# Substitutions in a nanobody against an RNase H-like protein of *Austropuccinia psidii*

A tyrosine on a β-strand, flanked by a leucine and an isoleucine, marks the site considered here. The target is a reverse transcriptase/retrotransposon-derived protein with an RNase H-like domain, from *Austropuccinia psidii* MF-1, and the binder is a nanobody (VHH). All structures and outcomes are computational predictions, not laboratory measurements.

Target sequence: MAVDRVKAFESLKQALTTTPLLLMPDFKIPFKLYIDASRDGLGAALHQVQIIKDKPVEGPICFLSRKIKPTEARYGASQMECLCIVWALEKLNYFLGGCVF

Starting nanobody: QVQLVESGGGLVQPRGSLRLSCAASGFVTITSRMSWYRQAPGKEREMVSTISMLRGRTNYSDSVKGRFTISRDNAKNTVYLHMNSLKPEDTAVYYCNAGSSGDGPWGQGTQVTVSS

Predicted starting complex, target first:
């Protein structure tokens, strides 16, 4: 019992300190932007594929979300995706610099 | 701007299997969904399957449900279509599409022929 709890605690501590929740951006390599737009809200995830311990690893850099405004509620699916893209690009300007789209 | 390249098409016997791949490239990619469409000679292009790239949610046309499986490997910017129990009716050029409702870029297509 006591030994099992110590092992469980050490496993959790190692996971929290060795597995990053978010990647640090590398501005020399491509970014990947995932968008997901719905009546419930707008979402975006900025990712990269980085070489970590000699293996390609994809991970998130940051996440964005917001609810839709009342004036946006009547948009069709294509309009909502467009809105999501524009919103995400505006919020992520620090990473993307307004280039390449 | 995304470029799409399909591969894996070919000639296969009825009840056979085939795996199609679609690789996407570009300096900055923006994706929501990736889809497979197909077009037989003299027919309109029709949706086969779609997948949400972030969440992995899938949809299939009724004609392929239970036989085809769409999947993705986001690290490689690639989507796959695993086609099983193939029928002569599945003969078509298969196209990959990135975009909403077929509005985004298309690949060149890959021919799938199921012998009768």
């Amino acid at each position: 019992m006591a030994v099992d709890r110590v092992k469980a605690f050490e496993s959790l501590k190692q996971a929290l300190t060795t597995t990053p929740l978010l990647l640090m951006p590398d501005f020399k390599i491509p970014f990947k932007l995932y968008i997901d737009a719905s009546r419930d809200g707008l979402g975006a995830a900025l990712h990269q594929v980085q070489i970590i311990k000699d293996k390609p690893v994809e991970g998130p850099i940051c996440f964005l979300s917001r609810k839709i405004k009342p004036t946006e509620a009547r948009y069709g699916a294509s309009q909502m995706e467009c809105l999501c893209i524009v919103w995400a690009l505006e919020k992520l300007n620090y990473f993307l610099g307004g280039c390449v789209f | 701007q995304v470029q799409l390249v399909e591969s894996g098409g070919g000639l296969v016997q009825p009840r056979g299997s085939l795996r199609l791949s679609c690789a996407a490239s570009g300096f900055v990619t923006i994706t929501s969904r990736m889809s497979w469409y197909r077009q037989a000679p003299g027919k309109e292009r029709e949706m086969v399957s779609t997948i949400s790239m972030l969440r992995g949610r899938t949809n299939y046309s009724d004609s392929v449900k239970g036989r085809f499986t769409i999947s993705r490997d986001n690290a490689k910017n690639t989507v796959y279509l695993h086609m099983n129990s193939l029928k002569p009716e599945d003969t078509a050029v298969y196209y990959c599409n990135a975009g909403s409702s077929g509005d985004g870029p298309w690949g060149q297509g890959t021919q799938v022929t199921v012998s009768s």

Numbering is sequential along each chain, with no antibody scheme applied. In the starting model, the nanobody's CDR1 lies along the strand carrying target Tyr34, with Thr29 and Thr31 making backbone-to-backbone hydrogen bonds to the target. Binder Ile30 sits among target Leu33, Ile35, Ile85 and Phe101, while Met53 and Leu54 of CDR2 rest on Tyr34. Binder Arg33 and Arg55 form salt bridges with target Glu81 and Asp36, respectively.

Substitutions always refer to the nanobody. Each variant is compared with the parent sequence, the best design up to that point.

## V28I + I30W + L54V

V28I + I30W + L54V is predicted to impair binding, and no reliable bound arrangement emerges. In the parent, Val28 contacts target Phe101, Ile30 occupies the hydrophobic patch, and Leu54 meets target Tyr34 and Ala45. Tryptophan may be too bulky for the patch and valine too short to replace Leu54, but these effects cannot be separated.

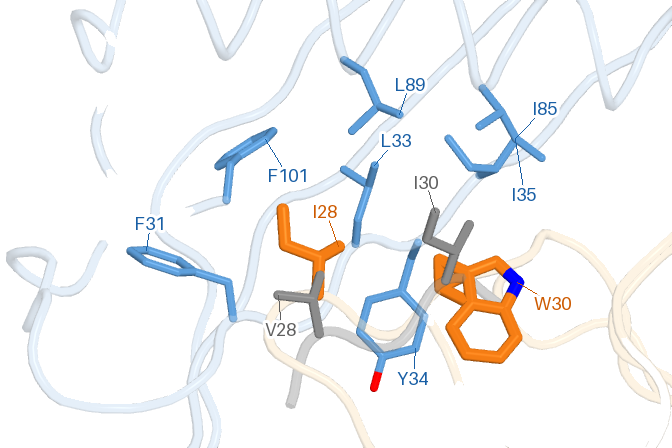
I30W and V28I near target Leu33, Ile35, Ile85 and Phe101, with old side chains in gray, new ones in orange and target residues in blue. The close-ups each come from a single predicted structure, whose polar contacts are dashed; the discussion ignores those that don't recur across predictions.

## I30Y + R33Q

With I30Y + R33Q, predicted affinity is lower. The model cannot place this variant with confidence. Tyrosine brings a rigid ring and a hydroxyl to a position surrounded by nonpolar target side chains, and neutral glutamine cannot reproduce the CDR1 salt bridge to target Glu81.

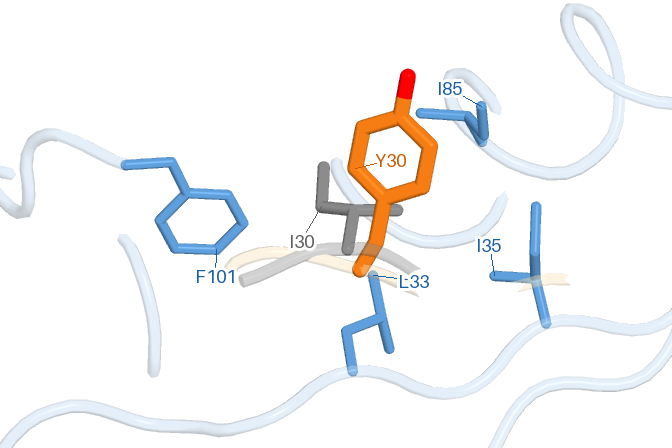
I30Y with target Leu33, Ile35, Ile85 and Phe101.

## V28Y + I30Y + S32L

The combination V28Y + I30Y + S32L lowers predicted affinity, leaving the docking uncertain. Tyrosines replace both aliphatic CDR1 residues that touched target Phe101. Leucine also removes the Ser32 hydroxyl, a hydrogen-bond partner for target Glu81 and the Ile35 backbone. Crowding along the strand is a plausible cause.

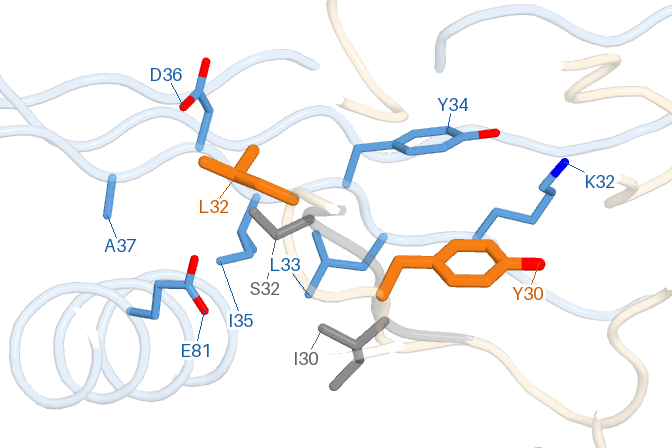
I30Y and S32L, laid onto the parent's pose, beside target Leu33, Ile35 and Glu81.

## F27H + S100P

F27H + S100P leaves predicted affinity essentially unchanged. Phe27 of CDR1 rested on target Pro30, which histidine only grazes. In CDR3, proline settles against target Glu81, where serine made marginal contact, while binder Ser32 loses its hydrogen bond to the target Ile35 backbone. Small gains and losses may cancel, and the parent sequence is retained.

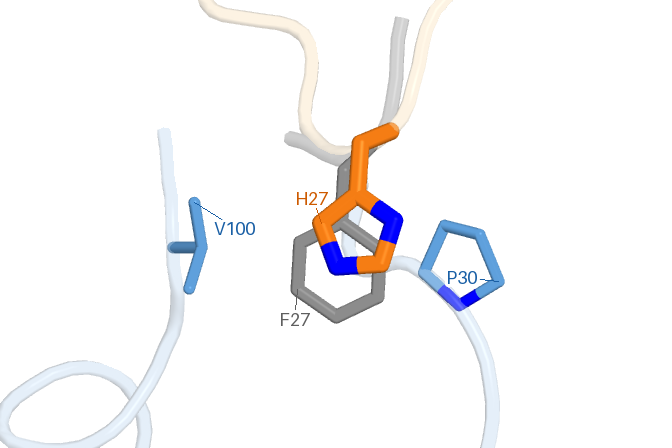
F27H beside target Pro30 and Val100.

## G26L + T31W + L54V

Predicted affinity for G26L + T31W + L54V is lower than the parent's, and its position on the target is unresolved. Gly26 only brushed target Pro30, but replacing a glycine can restrict a loop. Thr31 paired its backbone with target Leu33 and Ile35, an interaction that tryptophan could in principle keep. Valine again shortens the CDR2 side chain facing target Tyr34. No single cause stands out.

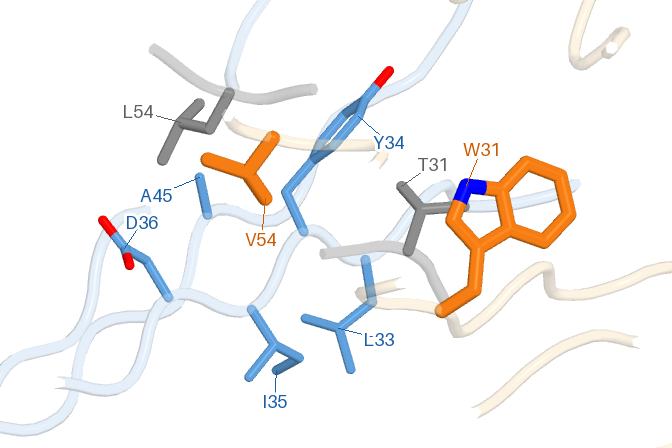
T31W and L54V near target Leu33, Tyr34, Ile35 and Ala45.

## I30T + R33T

I30T + R33T is predicted to impair binding. No dependable complex is obtained. Threonine keeps the branching of Ile30 but offers less nonpolar surface to target Leu33 and Ile85, and at binder position 33 it has neither the reach nor the charge for a salt bridge with target Glu81.

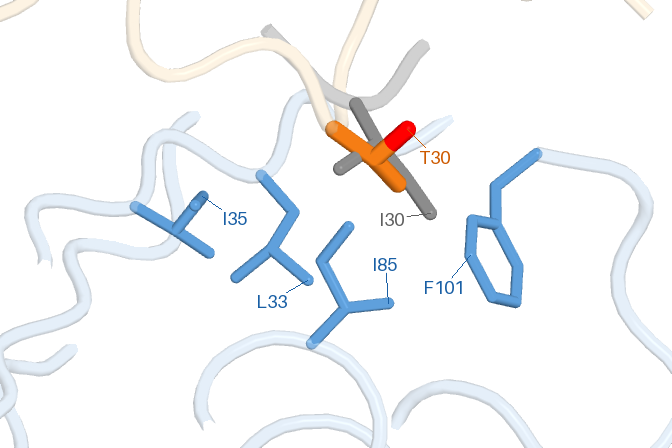
I30T with target Leu33, Ile35, Ile85 and Phe101.

## V28S + R55H + S101F

V28S + R55H + S101F is predicted to improve binding and becomes the parent sequence. The new CDR3 phenylalanine reaches Ser78 on a target helix, where serine had no stable contact. In CDR2, His55 lies against target Asp36 and hydrogen-bonds to it, replacing the arginine salt bridge. Ser28 gives up valine's contact with the target's own Phe101.

The nanobody also shifts. Its Arg33 now pairs with target Asp36, Thr31 meets Tyr34 and Leu54 meets Ile35, although Ser32 loses its bond to the Ile35 backbone. The gain may reflect this reseating as much as any one side chain.

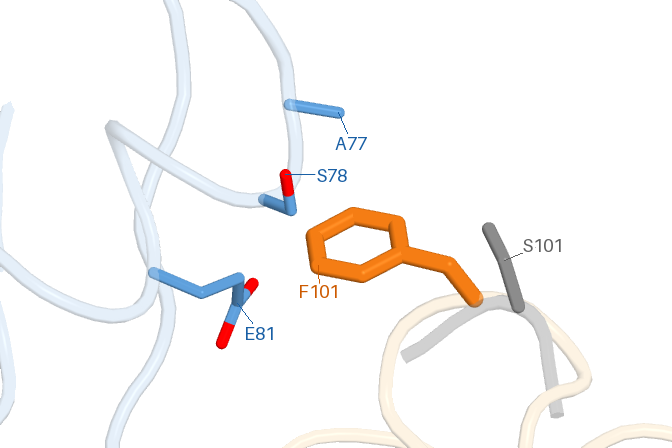
S101F beside target Ala77, Ser78 and Glu81.

## R33P + M53G

For R33P + M53G, predicted affinity is much lower, with no credible placement on the target. Proline removes the salt bridge to target Asp36 and constrains the CDR1 backbone. Glycine removes the CDR2 side chain that leaned on target Tyr34.

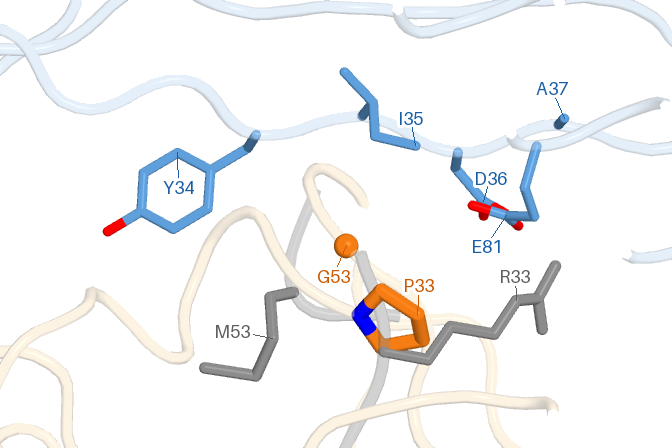
R33P and M53G, laid onto the parent's pose, near target Tyr34, Asp36 and Glu81.

## I30Y + T31Y

I30Y + T31Y is predicted to impair binding severely. The bound geometry becomes uncertain. In the parent, Ile30 faces target Leu33 and Ile85, whereas Thr31 faces Tyr34 on the other side of the strand. Every variant with an aromatic residue at binder position 30 has fared worse, which suggests limited room there.

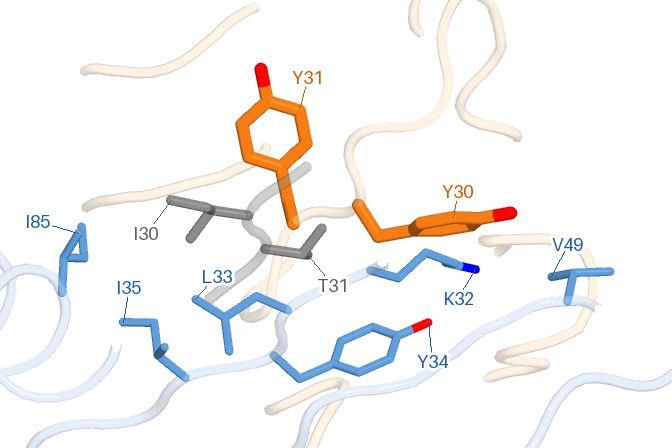
I30Y and T31Y, laid onto the parent's pose, with target Leu33, Tyr34 and Ile85.

## T31Y + S100A

With T31Y + S100A, predicted affinity is higher, and both substitutions are carried forward. Tyr31 preserves the backbone hydrogen bonds to target Leu33 and Ile35 and extends its side-chain contact from Tyr34 to Lys32. Ala100, like the serine before it, only skims target Glu81. The contacts point to the tyrosine as the likelier contributor, though it is not tested alone. They also suggest that I30Y was the liability in the preceding variant.

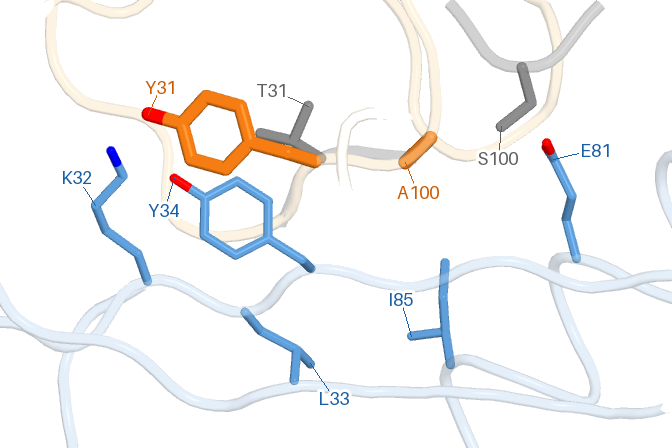
T31Y and S100A with target Lys32, Tyr34 and Glu81.

## T29Y + S32L + L54H

A large drop in predicted affinity accompanies T29Y + S32L + L54H, for which the model finds no convincing complex. Thr29 and Ser32 are small CDR1 residues lying against target Phe101 and Ile35, respectively, so larger ones may disturb the strand pairing. Leu54 spans target Tyr34 to Asp36 and Gly43 to Ala45, a largely nonpolar surface that may suit histidine poorly.

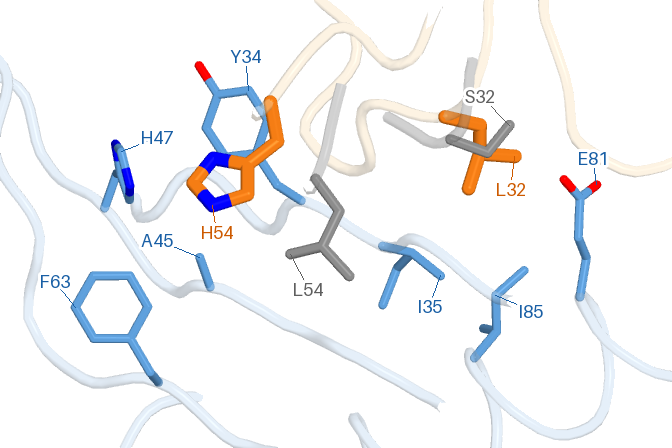
L54H and S32L near target Tyr34, Ile35, Ala45 and Glu81.

## F27W + I30G + Y31N

F27W + I30G + Y31N is predicted to weaken binding greatly. Its docking is unreliable. Glycine leaves no side chain for target Leu33 and Ile85, and asparagine gives up the ring that covered Lys32 and Tyr34. Tryptophan meanwhile enlarges a residue that now lies against target Val100 and Phe101.

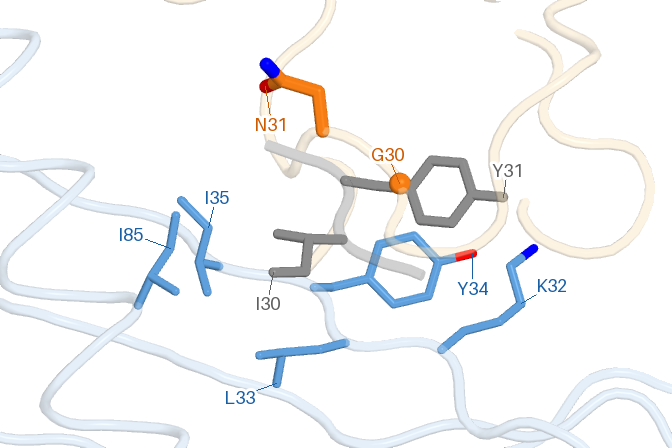
Y31N and I30G beside target Lys32, Leu33, Tyr34 and Ile85.

## F27L + Y31D

Under F27L + Y31D, predicted affinity falls steeply, and no well-defined complex remains. Both CDR1 rings are removed, one from target Val100 and Phe101 and the other from Lys32 and Tyr34. Aspartate could in principle pair with that lysine, but any such attraction appears insufficient to offset the lost packing.

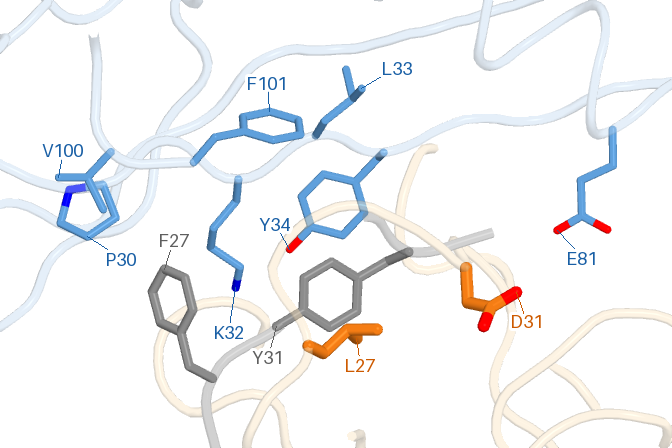
F27L and Y31D near target Lys32, Tyr34, Val100 and Phe101.

## I30L + R33K + S52T

I30L + R33K + S52T is predicted to improve binding substantially and is adopted as the parent sequence. Leu30 contacts target Ile35 and Phe101 as well as Leu33 and Ile85, which isoleucine was touching in the outgoing parent. Lys33 forms a salt bridge with target Glu81, whereas arginine had come to make only slight contact with Ala37. In CDR2, Thr52 keeps serine's hydrogen bond to target Asp36 and adds packing against it.

Asp36 also gains a salt bridge from binder Arg57 and a backbone hydrogen bond from His55. Binder Phe27 picks up target Lys32, while framework Asn74 and Asn77 lose contacts with target Tyr34 and Lys32. The benefit cannot be assigned to one substitution.

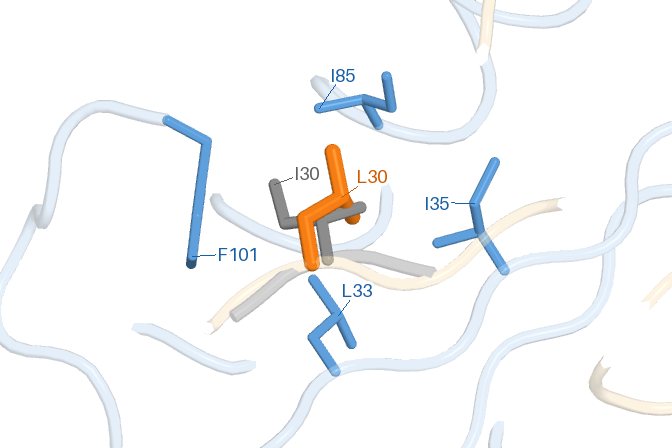
I30L with target Leu33, Ile35, Ile85 and Phe101.

## T29M + L54E + R57Y

T29M + L54E + R57Y has a far lower predicted affinity, and the model cannot settle on a binding mode. Tyrosine removes the salt bridge to target Asp36, while glutamate puts a negative charge where Leu54 touched that same aspartate. Repulsion is a reasonable inference. Methionine also lengthens the CDR1 side chain next to target Phe101.

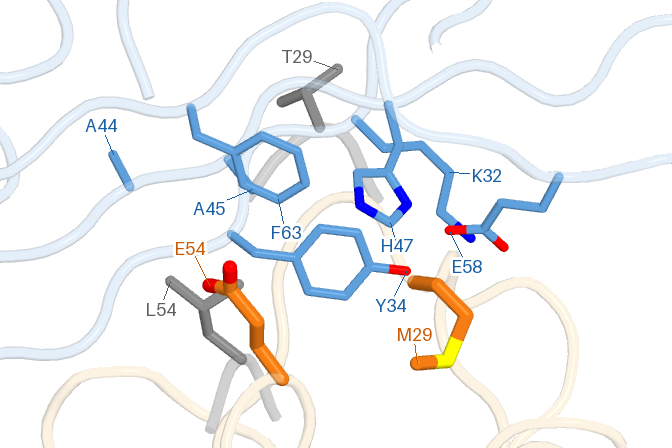
L54E and T29M, laid onto the parent's pose, near target Lys32, Tyr34 and Ala45.

## K33R + M53Y + R57Y

K33R + M53Y + R57Y is predicted to impair binding markedly. Arg33 retains the salt bridge to target Glu81, and Tyr53 still contacts target Tyr34, although binder Leu54 no longer does. Tyr57 lies against target Asp36 and Ser38 but loses arginine's salt bridge and its hydrogen bond to the Ala37 backbone. Those polar losses are a likely contributor.

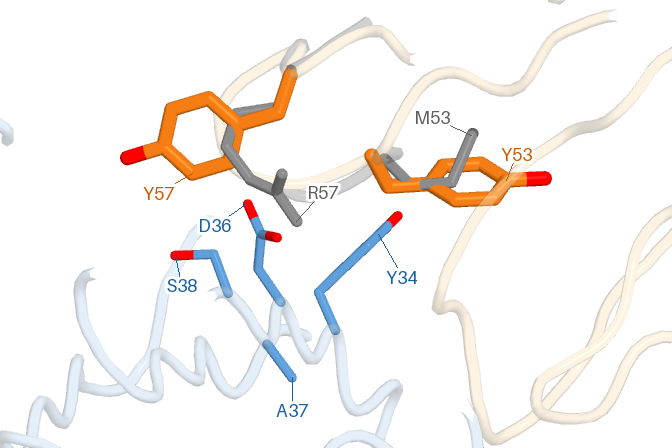
R57Y and M53Y with target Tyr34, Asp36, Ala37 and Ser38.

## F27Y + S32L + R57K

With F27Y + S32L + R57K, predicted affinity is again much lower. Tyr27 stays on target Pro30 and trades contact with Lys32 for a hydrogen bond to the Phe31 backbone. Leu32 touches target Glu81 but cannot hydrogen-bond to it as serine did. Lys57 keeps the Asp36 salt bridge but loses target Ala37 and Ser38.

Binder Leu54 also loses contact with target Gly43, and binder Phe101 with Glu81, while the His55 backbone bond to Asp36 disappears. Conserving charge at position 57 is apparently not enough in this combination.

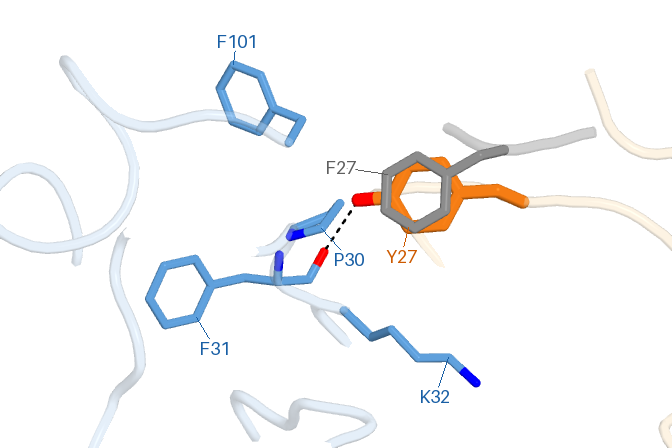
F27Y beside target Pro30, Phe31, Lys32 and Phe101.

## Final design

The best design carries V28S + I30L + T31Y + R33K + S52T + R55H + S100A + S101F. Its predicted affinity is far higher than that of the starting nanobody, and its interface is modelled with confidence.

Final sequence: QVQLVESGGGLVQPRGSLRLSCAASGFSTLYSKMSWYRQAPGKEREMVSTITMLHGRTNYSDSVKGRFTISRDNAKNTVYLHMNSLKPEDTAVYYCNAGAFGDGPWGQGTQVTVSS

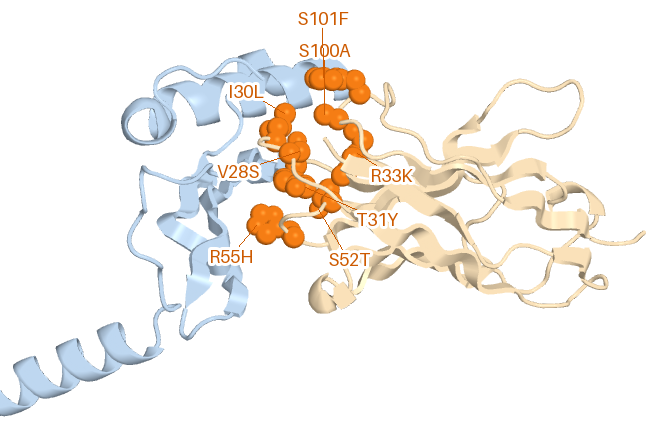
The final complex, with the target in pale blue, the binder in pale orange and side chains that differ from the start as orange spheres.

## What the predictions favor

Because substitutions were made in groups, these preferences are inferences. The predictions favor a CDR1 that pairs its backbone with target Leu33 and Ile35 through positions 29 and 31. Position 30 is best served by a medium aliphatic side chain, leucine here, against target Leu33, Ile35, Ile85 and Phe101. Tyrosine at 31 covers target Lys32 and Tyr34, with Phe27 alongside on Pro30 and Lys32. Small hydroxyl residues suit positions 29 and 32.

In CDR2, Met53 and Leu54 supply nonpolar contact with target Tyr34, and Thr52, His55 and Arg57 surround Asp36 with polar partners. Target Glu81 takes a salt bridge from binder Lys33 and a hydrogen bond from Ser32. Phe101 of CDR3 covers the helical residues Ser78, Glu81, Cys82 and Ile85 of the target.

The predictions argue against aromatic residues, threonine or glycine at binder position 30, larger side chains at 29 and 32, asparagine or aspartate at 31, loss of the positive charge at 33, and replacement of Leu54 or Arg57.